# Side-chain substitutions in a minibinder for phospholipase A2 AP-PLA2-II

The surface that the binder covered on phospholipase A2 AP-PLA2-II, from Valvatida, was formed mainly by helices and their neighbouring loops, with a mixture of nonpolar, polar and charged side chains. All structures and binding effects described here were predicted by computation, and none was measured.

Target sequence: MKTFLILAMAVALAKAQSTDEITNLVQFGKLVMCLGNIGYTEGLEYDGYGCFCGKGGKGTPVDATDRCCEVHDNCYGQAVEEGKCWSVETYGTTYWYDQSTSGSCSIRCWEEGDYNSLVPRKACKAAICECDRKAAQCFADNRPTFNRKYLNYAKDTC

The 79-residue starting binder served as the first working design: GLTLEDFINDDELAQFAAQLIKRRILRYMKEHPNIPDPKLVEFMDKLLELSGDARAMLKYALAPENAEQSRKLLAKILH

Co-folded model of the target and the binder:
């Protein structure tokens, strides 16, 4: 009896965690595609771009787009340092925002007060959404200097 | 924002998620040519096999019976 309950709880927790982590992974991409007015093929180009985009990074950003990712990494780090997020929440938290596509895409991240009182970790959700929104806007602003030679960049040169 | 059901039912988002997961798996396998967890390798191979059908891949990754392997994989590719 206890063994079945422990296993069932572990499976439920693992599924809930996996759902949140996949949603977290996709939610940033949604903002990138919307604010940049680009499709998923172009959105994927940012994964592994330069020294900072995709995985964590080191060294010096290769261009303005890569600087967007460095700032984004630092933004997540700041949310943890300020106690708004636990470290694991930067890749596991899910957030809400208002989106308008009347004309160009616009995004308003929900603030803590916008969330239902039963929702936990609102400070983290608000902080991570704002980090993502700013990075997606930064990508859009710097798209003219985006260079395909930095796709899938060999990070050992950073 | 997004619910899981919303992005699975949106072709653009489903393709983004599936292709991103595929890209991250392939990078992980390249960086770790000898993965000592045969269940995880089998799970990754199955996801790659399904990657031409974004909804099928995501449904498999999120199926309750695969929850442990999915969490292990995500821990390796989300960072």
């Amino acid at each position: 009896m206890k063994t079945f309950l422990i296993l069932a709880m572990a499976v439920a927790l693992a599924k809930a965690q996996s759902t949140d982590e996949i949603t977290n992974l996709v939610q940033f991409g949604k903002l990138v595609m919307c604010l940049g007015n680009i499709g998923y093929t172009e959105g994927l180009e940012y994964d592994g771009y330069g020294c900072f985009c995709g995985k964590g990074g080191k060294g010096t950003p290769v261009d303005a787009t890569d600087r967007c990712c460095e700032v984004h990494d630092n933004c997540y780090g700041q949310a943890v340092e300020e106690g708004k997020c636990w470290s694991v929440e930067t890749y596991g938290t899910t957030y809400w925002y208002d989106q308008s596509t009347s004309g160009s895409c616009s995004i308003r991240c929900w603030e803590e007060g916008d969330y239902n009182s039963l929702v936990p970790r609102k400070a983290c959700k608000a902080a991570i959404c704002e980090c993502d929104r700013k990075a997606a806007q930064c990508f859009a602003d710097n798209r003219p200097t985006f260079n395909r030679k930095y796709l899938n960049y060999a990070k050992d040169t950073c | 924002g997004l619910t899981l059901e919303d992005f699975i039912n949106d072709d653009e988002l489903a393709q983004f998620a599936a292709q991103l997961i595929k890209r991250r798996i392939l990078r992980y396998m390249k960086e770790h040519p000898n993965i000592p967890d045969p269940k995880l390798v089998e799970f990754m191979d199955k996801l790659l096999e399904l990657s031409g059908d974004a909804r099928a891949m995501l449904k498999y990754a999120l199926a309750p019976e695969n929850a442990e392997q999915s969490r292990k994989l995500l821990a390796k590719i989300l960072h």

1. Changing arginine 24 and arginine 27 to alanine, both in binder helix 2, gave a far poorer predicted binder. Each arginine had formed a salt bridge with Asp47 in a target loop, and the variant could not be placed reliably. A methyl group cannot pair with a carboxylate, so lost charge pairing was the likely cause.

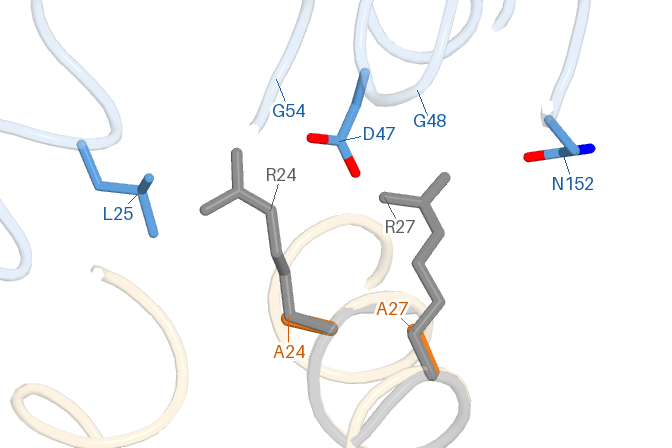
Arginines 24 and 27 to alanine, overlaid on the earlier pose, with old side chains gray, new ones orange and target residues, including Asp47 and Asn152, blue. Here and below, any dashes link polar atoms that lie close in one sampled model; only those that persist from model to model count as bonds in the text.

2. With glycine 1 changed to valine and arginine 23 to histidine, the design ranked far lower. At the binder's tip, Val1 exchanged a backbone hydrogen bond to target Tyr97 for contact with Trp96. In helix 2, Arg23 had touched target Leu44, paired with Asp47 and hydrogen-bonded to Asn152, whereas the shorter, mostly neutral histidine only grazed Leu44. The two effects were not separated.

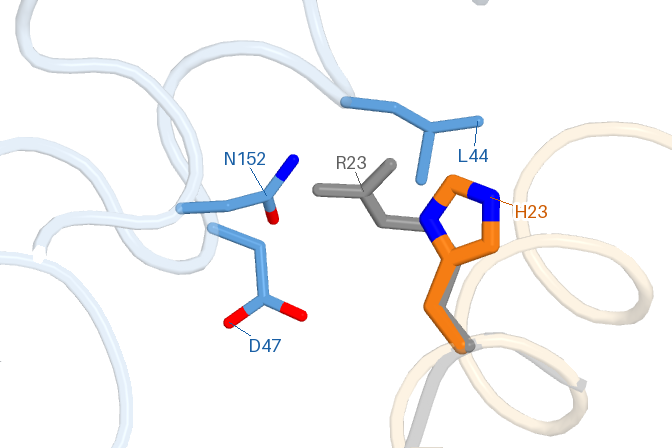
Arginine 23 to histidine, beside target Leu44, Asp47 and Asn152.

3. Arginine 24 and arginine 27 were next changed to asparagine, and the variant came out far behind in the prediction. Both salt bridges to target Asp47 disappeared, and neither amide found a lasting partner. Polarity apparently could not replace arginine's reach and charge.

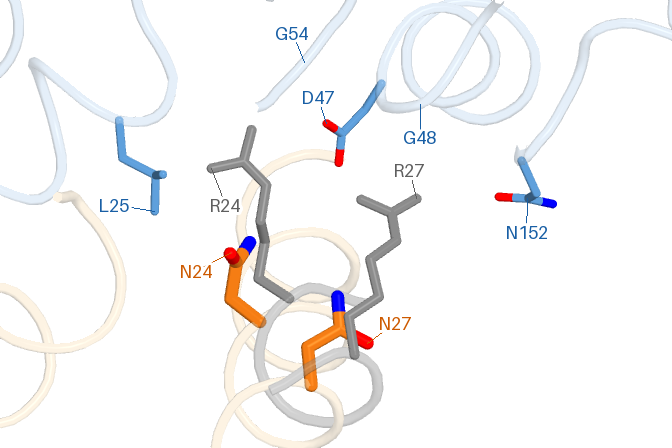
Arginines 24 and 27 to asparagine, near target Asp47, Gly48 and Asn152.

4. The substitutions leucine 20 to valine and arginine 71 to serine were predicted to diminish binding greatly. Binder Leu20, in helix 2, had rested against target Leu25, Leu44 and Asp47, while Arg71, in helix 5, had met target Gln17 and Ser18. No dependable complex emerged. Valine may have been too short, although either change could have been responsible.

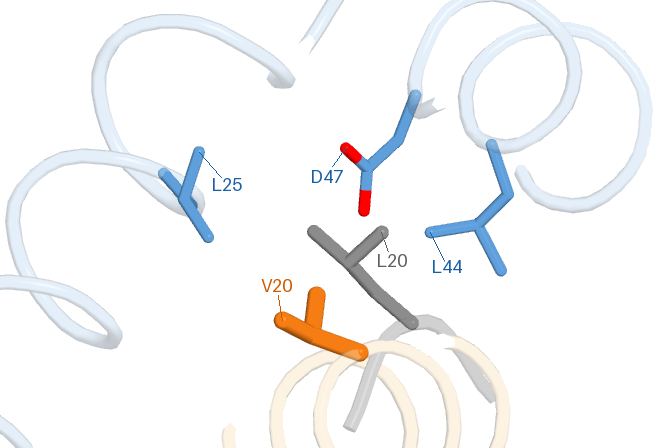
Leucine 20 to valine, with target Leu25, Leu44 and Asp47.

5. Changing leucine 2 to glutamate, in the binder's opening loop, produced a variant that ranked much lower. Leucine had lain across target Val26, Gln27 and Lys30, and without it the binding arrangement became uncertain. Despite the nearby lysine, this patch seemed to prefer a hydrocarbon to a carboxylate.

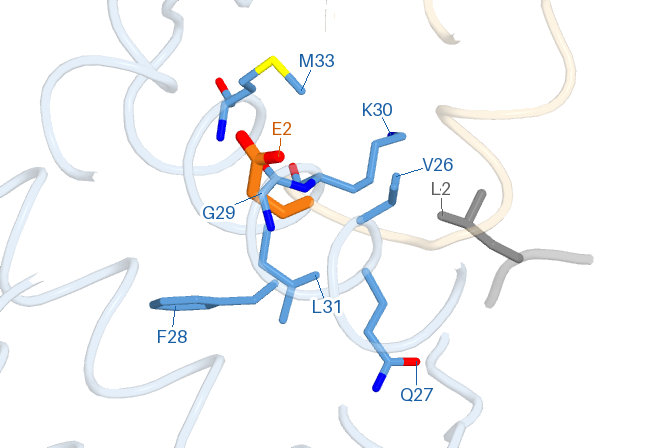
Leucine 2 to glutamate, overlaid on the earlier pose near target Val26, Gln27 and Lys30.

6. Arginine 24 to phenylalanine, on its own, made a much poorer predicted binder. The aromatic ring offered bulk but no charge to sustain the salt bridge with target Asp47, and the model found no convincing placement. Keeping binder Arg23 and Arg27 evidently did not compensate.

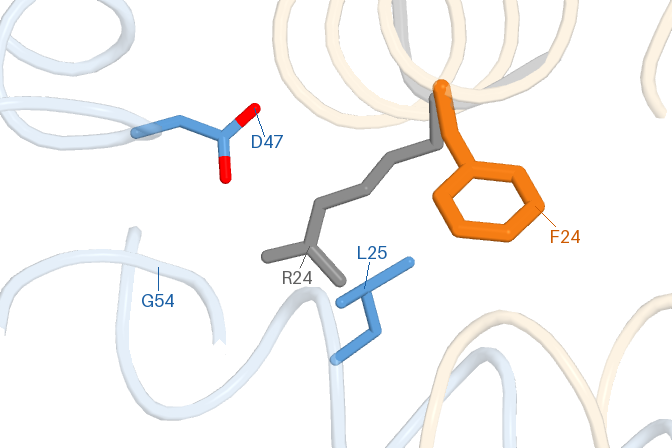
Arginine 24 to phenylalanine, overlaid on the earlier pose near target Leu25, Asp47 and Gly54.

7. Glutamine 15 to isoleucine, together with isoleucine 21 to phenylalanine, left the ranking about level. In binder helix 2, Ile15 leaned on target Tyr40 as glutamine had, and Phe21 met target Ile22 where isoleucine had only brushed Leu25. These nonpolar replacements appeared to be tolerated, but they were not carried forward.

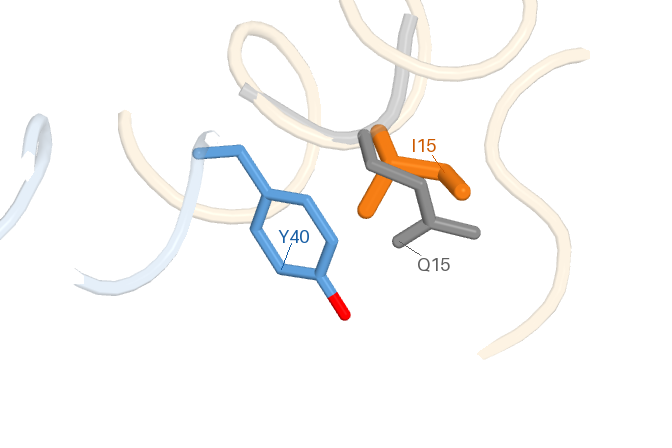
Glutamine 15 to isoleucine, beside target Tyr40.

8. When arginine 24 was changed to glutamate, the design fell far behind in the prediction. An acid now stood in place of a salt-bridge partner for target Asp47. Repulsion was a plausible explanation, although the modelled complex was too uncertain to show it.

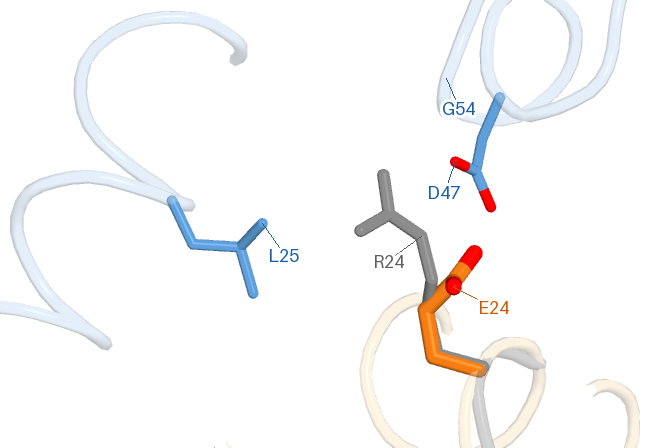
Arginine 24 to glutamate, overlaid on the earlier pose near target Leu25, Asp47 and Gly54.

9. A variant combining phenylalanine 16 to proline with arginine 71 to leucine ranked far lower. From binder helix 2, Phe16 had nestled among target Gly29, Met33, Tyr40, Gly43 and Leu44. Proline removed that ring and probably disturbed the helix. With no reliable placement, the effect of also replacing Arg71, beside target Gln17, remained unknown.

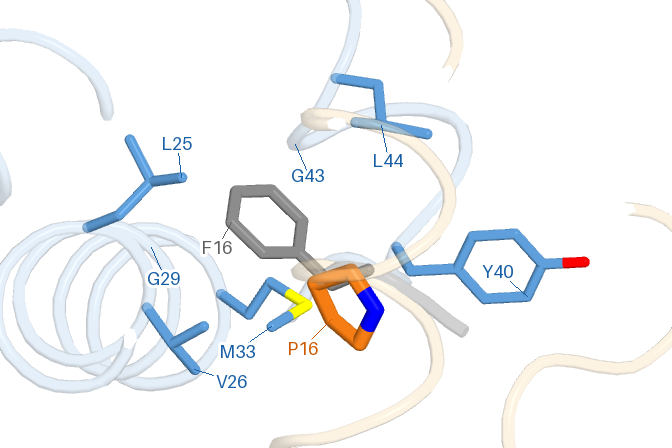
Phenylalanine 16 to proline, overlaid on the earlier pose near target Met33, Tyr40 and Leu44.

10. Isoleucine 21 to asparagine and arginine 24 to leucine were together predicted to diminish binding sharply. Binder Asn21 made only glancing contact, as isoleucine had, and Leu24 skimmed target Leu25 instead of pairing with Asp47. The binder shifted, and its first helix lost contacts with target Thr19 and Ile22. The missing charge was again a likely contributor.

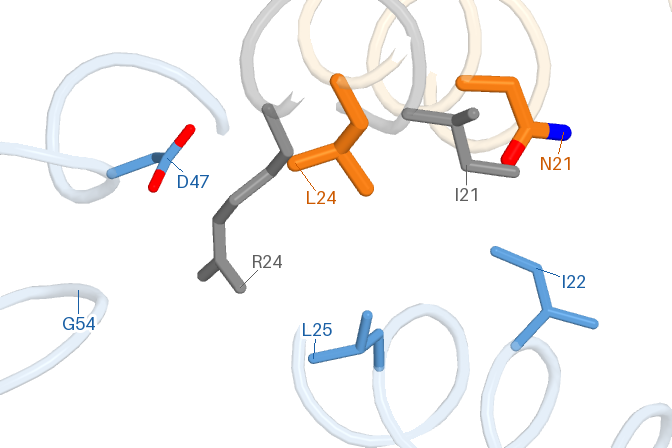
Arginine 24 to leucine and isoleucine 21 to asparagine, near target Ile22, Leu25 and Asp47.

11. Changing phenylalanine 16 to asparagine and glutamate 68 to aspartate yielded a far poorer predicted binder. Its position on the target could not be resolved. Binder Glu68, in helix 5, had scarcely reached target Ala14, so the likelier cause was the small, polar amide replacing a ring among target Met33, Tyr40 and Leu44.

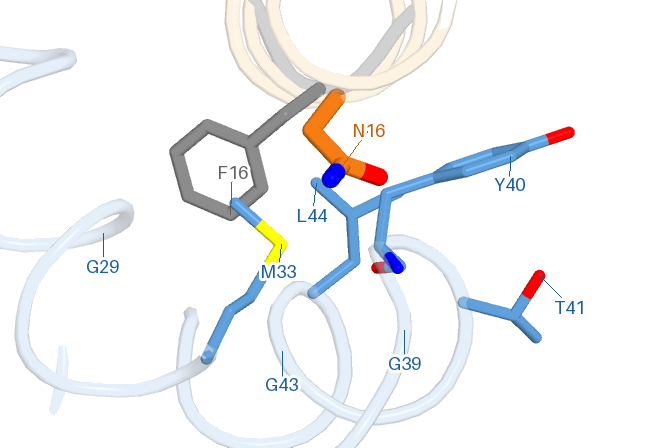
Phenylalanine 16 to asparagine, overlaid on the earlier pose near target Met33, Tyr40 and Leu44.

12. The single substitution arginine 23 to isoleucine came out behind in the prediction. Isoleucine kept only faint contact with target Leu44 and Asp47, giving up the salt bridge and the hydrogen bonds to the Asp47 backbone and Asn152. Those losses probably explained the setback, which was milder than those involving binder position 24.

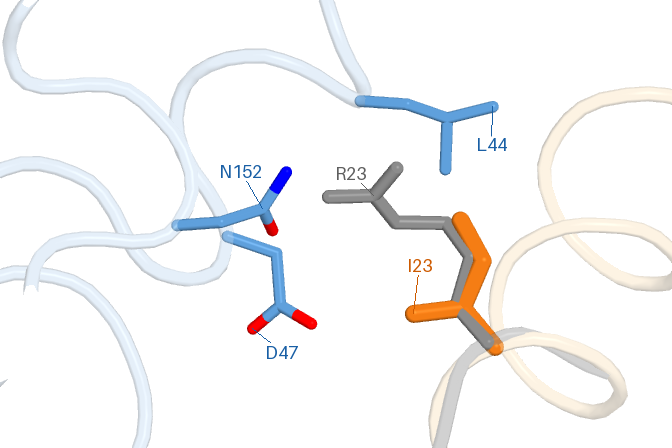
Arginine 23 to isoleucine, with target Leu44, Asp47 and Asn152.

13. Phenylalanine 7 to isoleucine, in binder helix 1, ranked higher and entered the working design. Isoleucine retained the ring's contacts with target Thr23 and Val26 but no longer reached Ile22. Elsewhere, binder Ser70 gained a hydrogen bond to target Ser18, and binder Arg24 settled against target Asp47. The smaller side chain may have let the helices seat more comfortably.

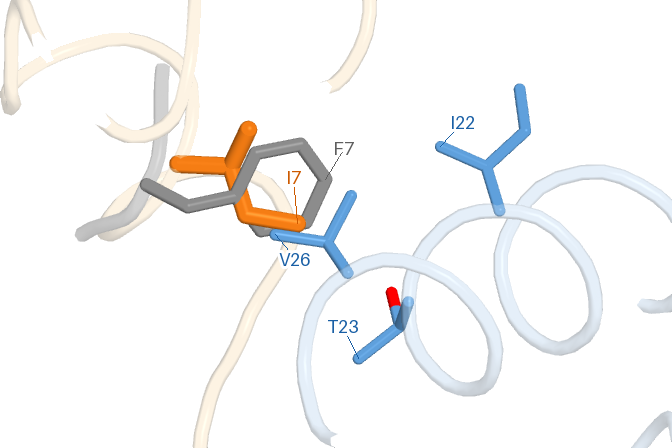
Phenylalanine 7 to isoleucine, beside target Ile22, Thr23 and Val26.

14. Arginine 71 to phenylalanine and lysine 76 to arginine, both in binder helix 5, left predicted binding essentially unchanged. Phe71 kept contact with target Gln17 and added Ala14, while binder Ser70 lost its hydrogen bond. Position 76 still bonded to target Lys55 through its backbone, which may explain its tolerance. Neither substitution was retained.

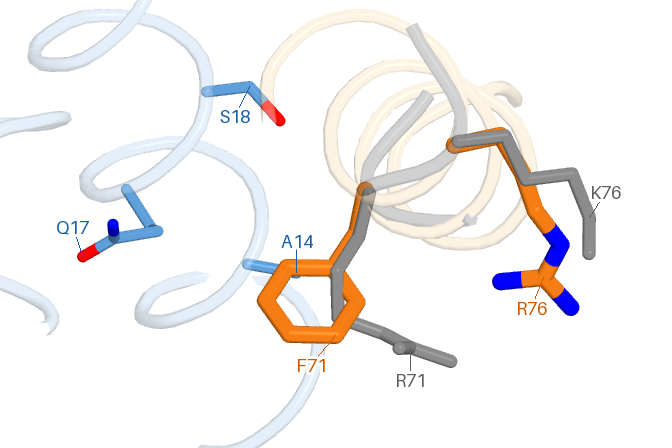
Arginine 71 to phenylalanine and lysine 76 to arginine, with target Ala14, Gln17 and Ser18.

15. With leucine 2 changed to glutamine and arginine 24 to aspartate, the variant ranked far below the working design. No trustworthy arrangement was found. Glutamine removed nonpolar cover from target Val26, and aspartate reversed the charge that had faced target Asp47. Rounds 5 and 8 suggested that either could have done harm.

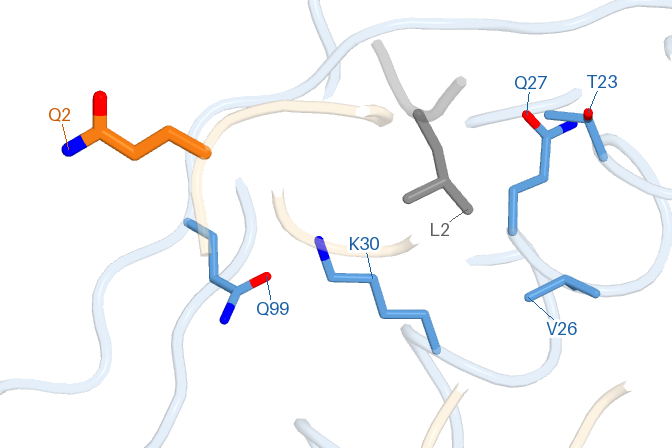
Leucine 2 to glutamine, overlaid on the earlier pose near target Val26, Gln27 and Lys30.

16. Leucine 62 to phenylalanine and leucine 74 to alanine were predicted to boost binding, and both joined the working design. In binder helix 4, Phe62 kept contact with target Ser18 and Ile22 and added Thr19. In helix 5, Ala74 stayed against target Ser18 but released Ile22, which binder Ala17 and Leu78 now touched. The larger and smaller side chains may have complemented each other, but neither was tested alone.

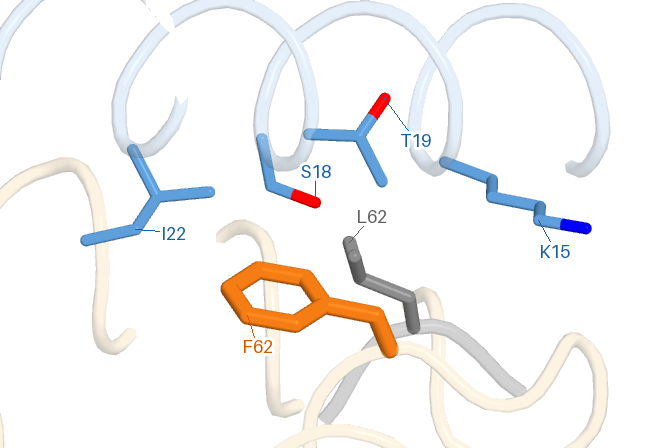
Leucine 62 to phenylalanine, near target Ser18, Thr19 and Ile22.

17. Changing glycine 1 to glutamine made little difference to the ranking, and glycine was kept. It had hardly engaged target Tyr95 and Trp96, whereas glutamine hydrogen-bonded to Thr94 and lay against Trp96. The added contacts did not explain the level result.

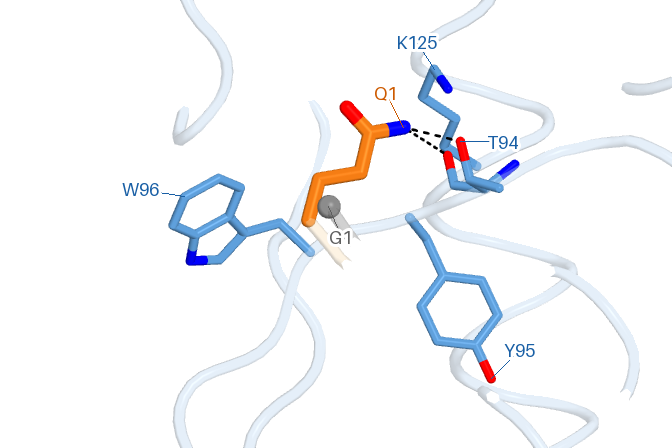
Glycine 1 to glutamine, with target Thr94, Tyr95 and Trp96.

18. Alanine 17 to leucine, paired with glutamate 49 to glycine, came out far behind in the prediction. In binder helix 2, Leu17 reached target Val26 as well as Ile22, but binder Leu2, Phe16 and Ile21 each lost some contact. Position 49 had no consistent target partner before or after. Crowding by leucine, or loosening of helix 3 by glycine, could have been responsible.

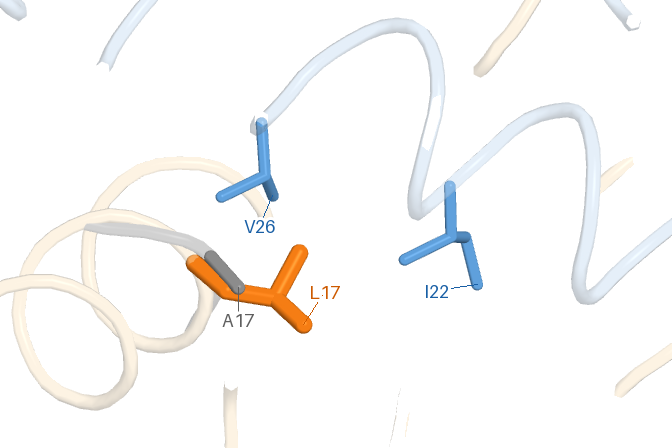
Alanine 17 to leucine, beside target Ile22 and Val26.

19. Phenylalanine 16 to tryptophan gave a much poorer predicted binder. The larger ring kept most of its target neighbours, gaining Leu25 and losing Gly43, while binder His79 lost its hydrogen bond to target Glu21. The extra bulk may have disturbed the fit across the interface.

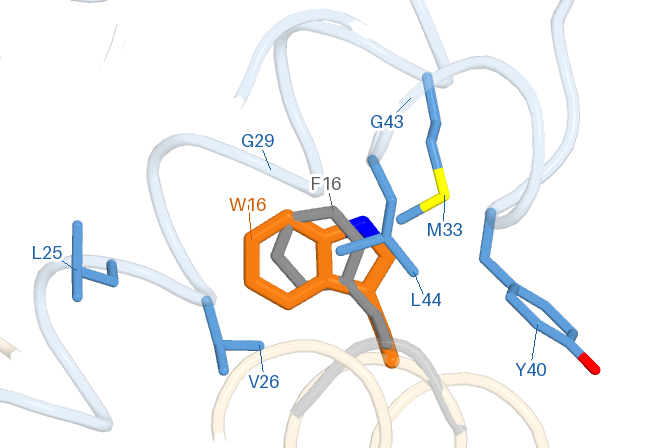
Phenylalanine 16 to tryptophan, among target Leu25, Met33, Tyr40, Gly43 and Leu44.

The best design overall came from round 16 and ranked far higher than the start. It carried phenylalanine 7 to isoleucine, leucine 62 to phenylalanine and leucine 74 to alanine.

Final sequence: GLTLEDIINDDELAQFAAQLIKRRILRYMKEHPNIPDPKLVEFMDKLLELSGDARAMLKYAFAPENAEQSRKLAAKILH

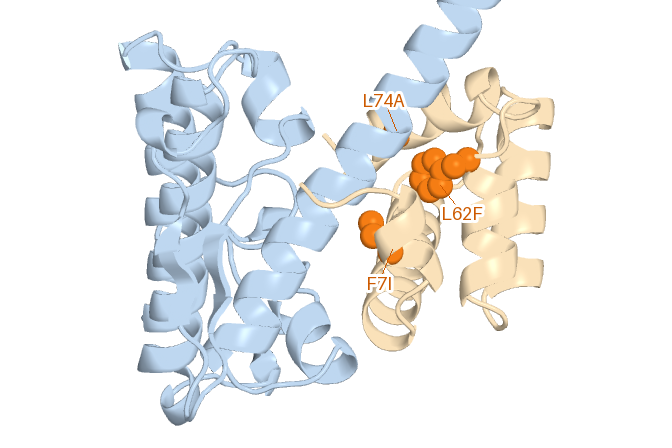
The final complex, with the target pale blue, the binder pale orange and side chains that differ from the start as orange spheres.

The predictions favored a binder whose second helix offered long, positively charged side chains, Arg23, Arg24 and Arg27, to target Asp47. Every variant lacking Arg24 ranked far lower, although Arg27 was never changed alone. On the same helix, phenylalanine was preferred at position 16, against target Met33, Tyr40 and Leu44. Along the target stretch from Ser18 to Lys30, the predictions favored nonpolar binder residues of suitable size: Leu2, Ile7 and the combination of Phe62 with Ala74.

The choices to avoid were neutral or acidic replacements for those arginines, polar residues at binder position 2 and tryptophan at 16. Proline or asparagine at 16, leucine at 17 and valine at 20 were also disfavored, though only in paired substitutions. Added contacts from positions 1 and 71 brought no predicted gain.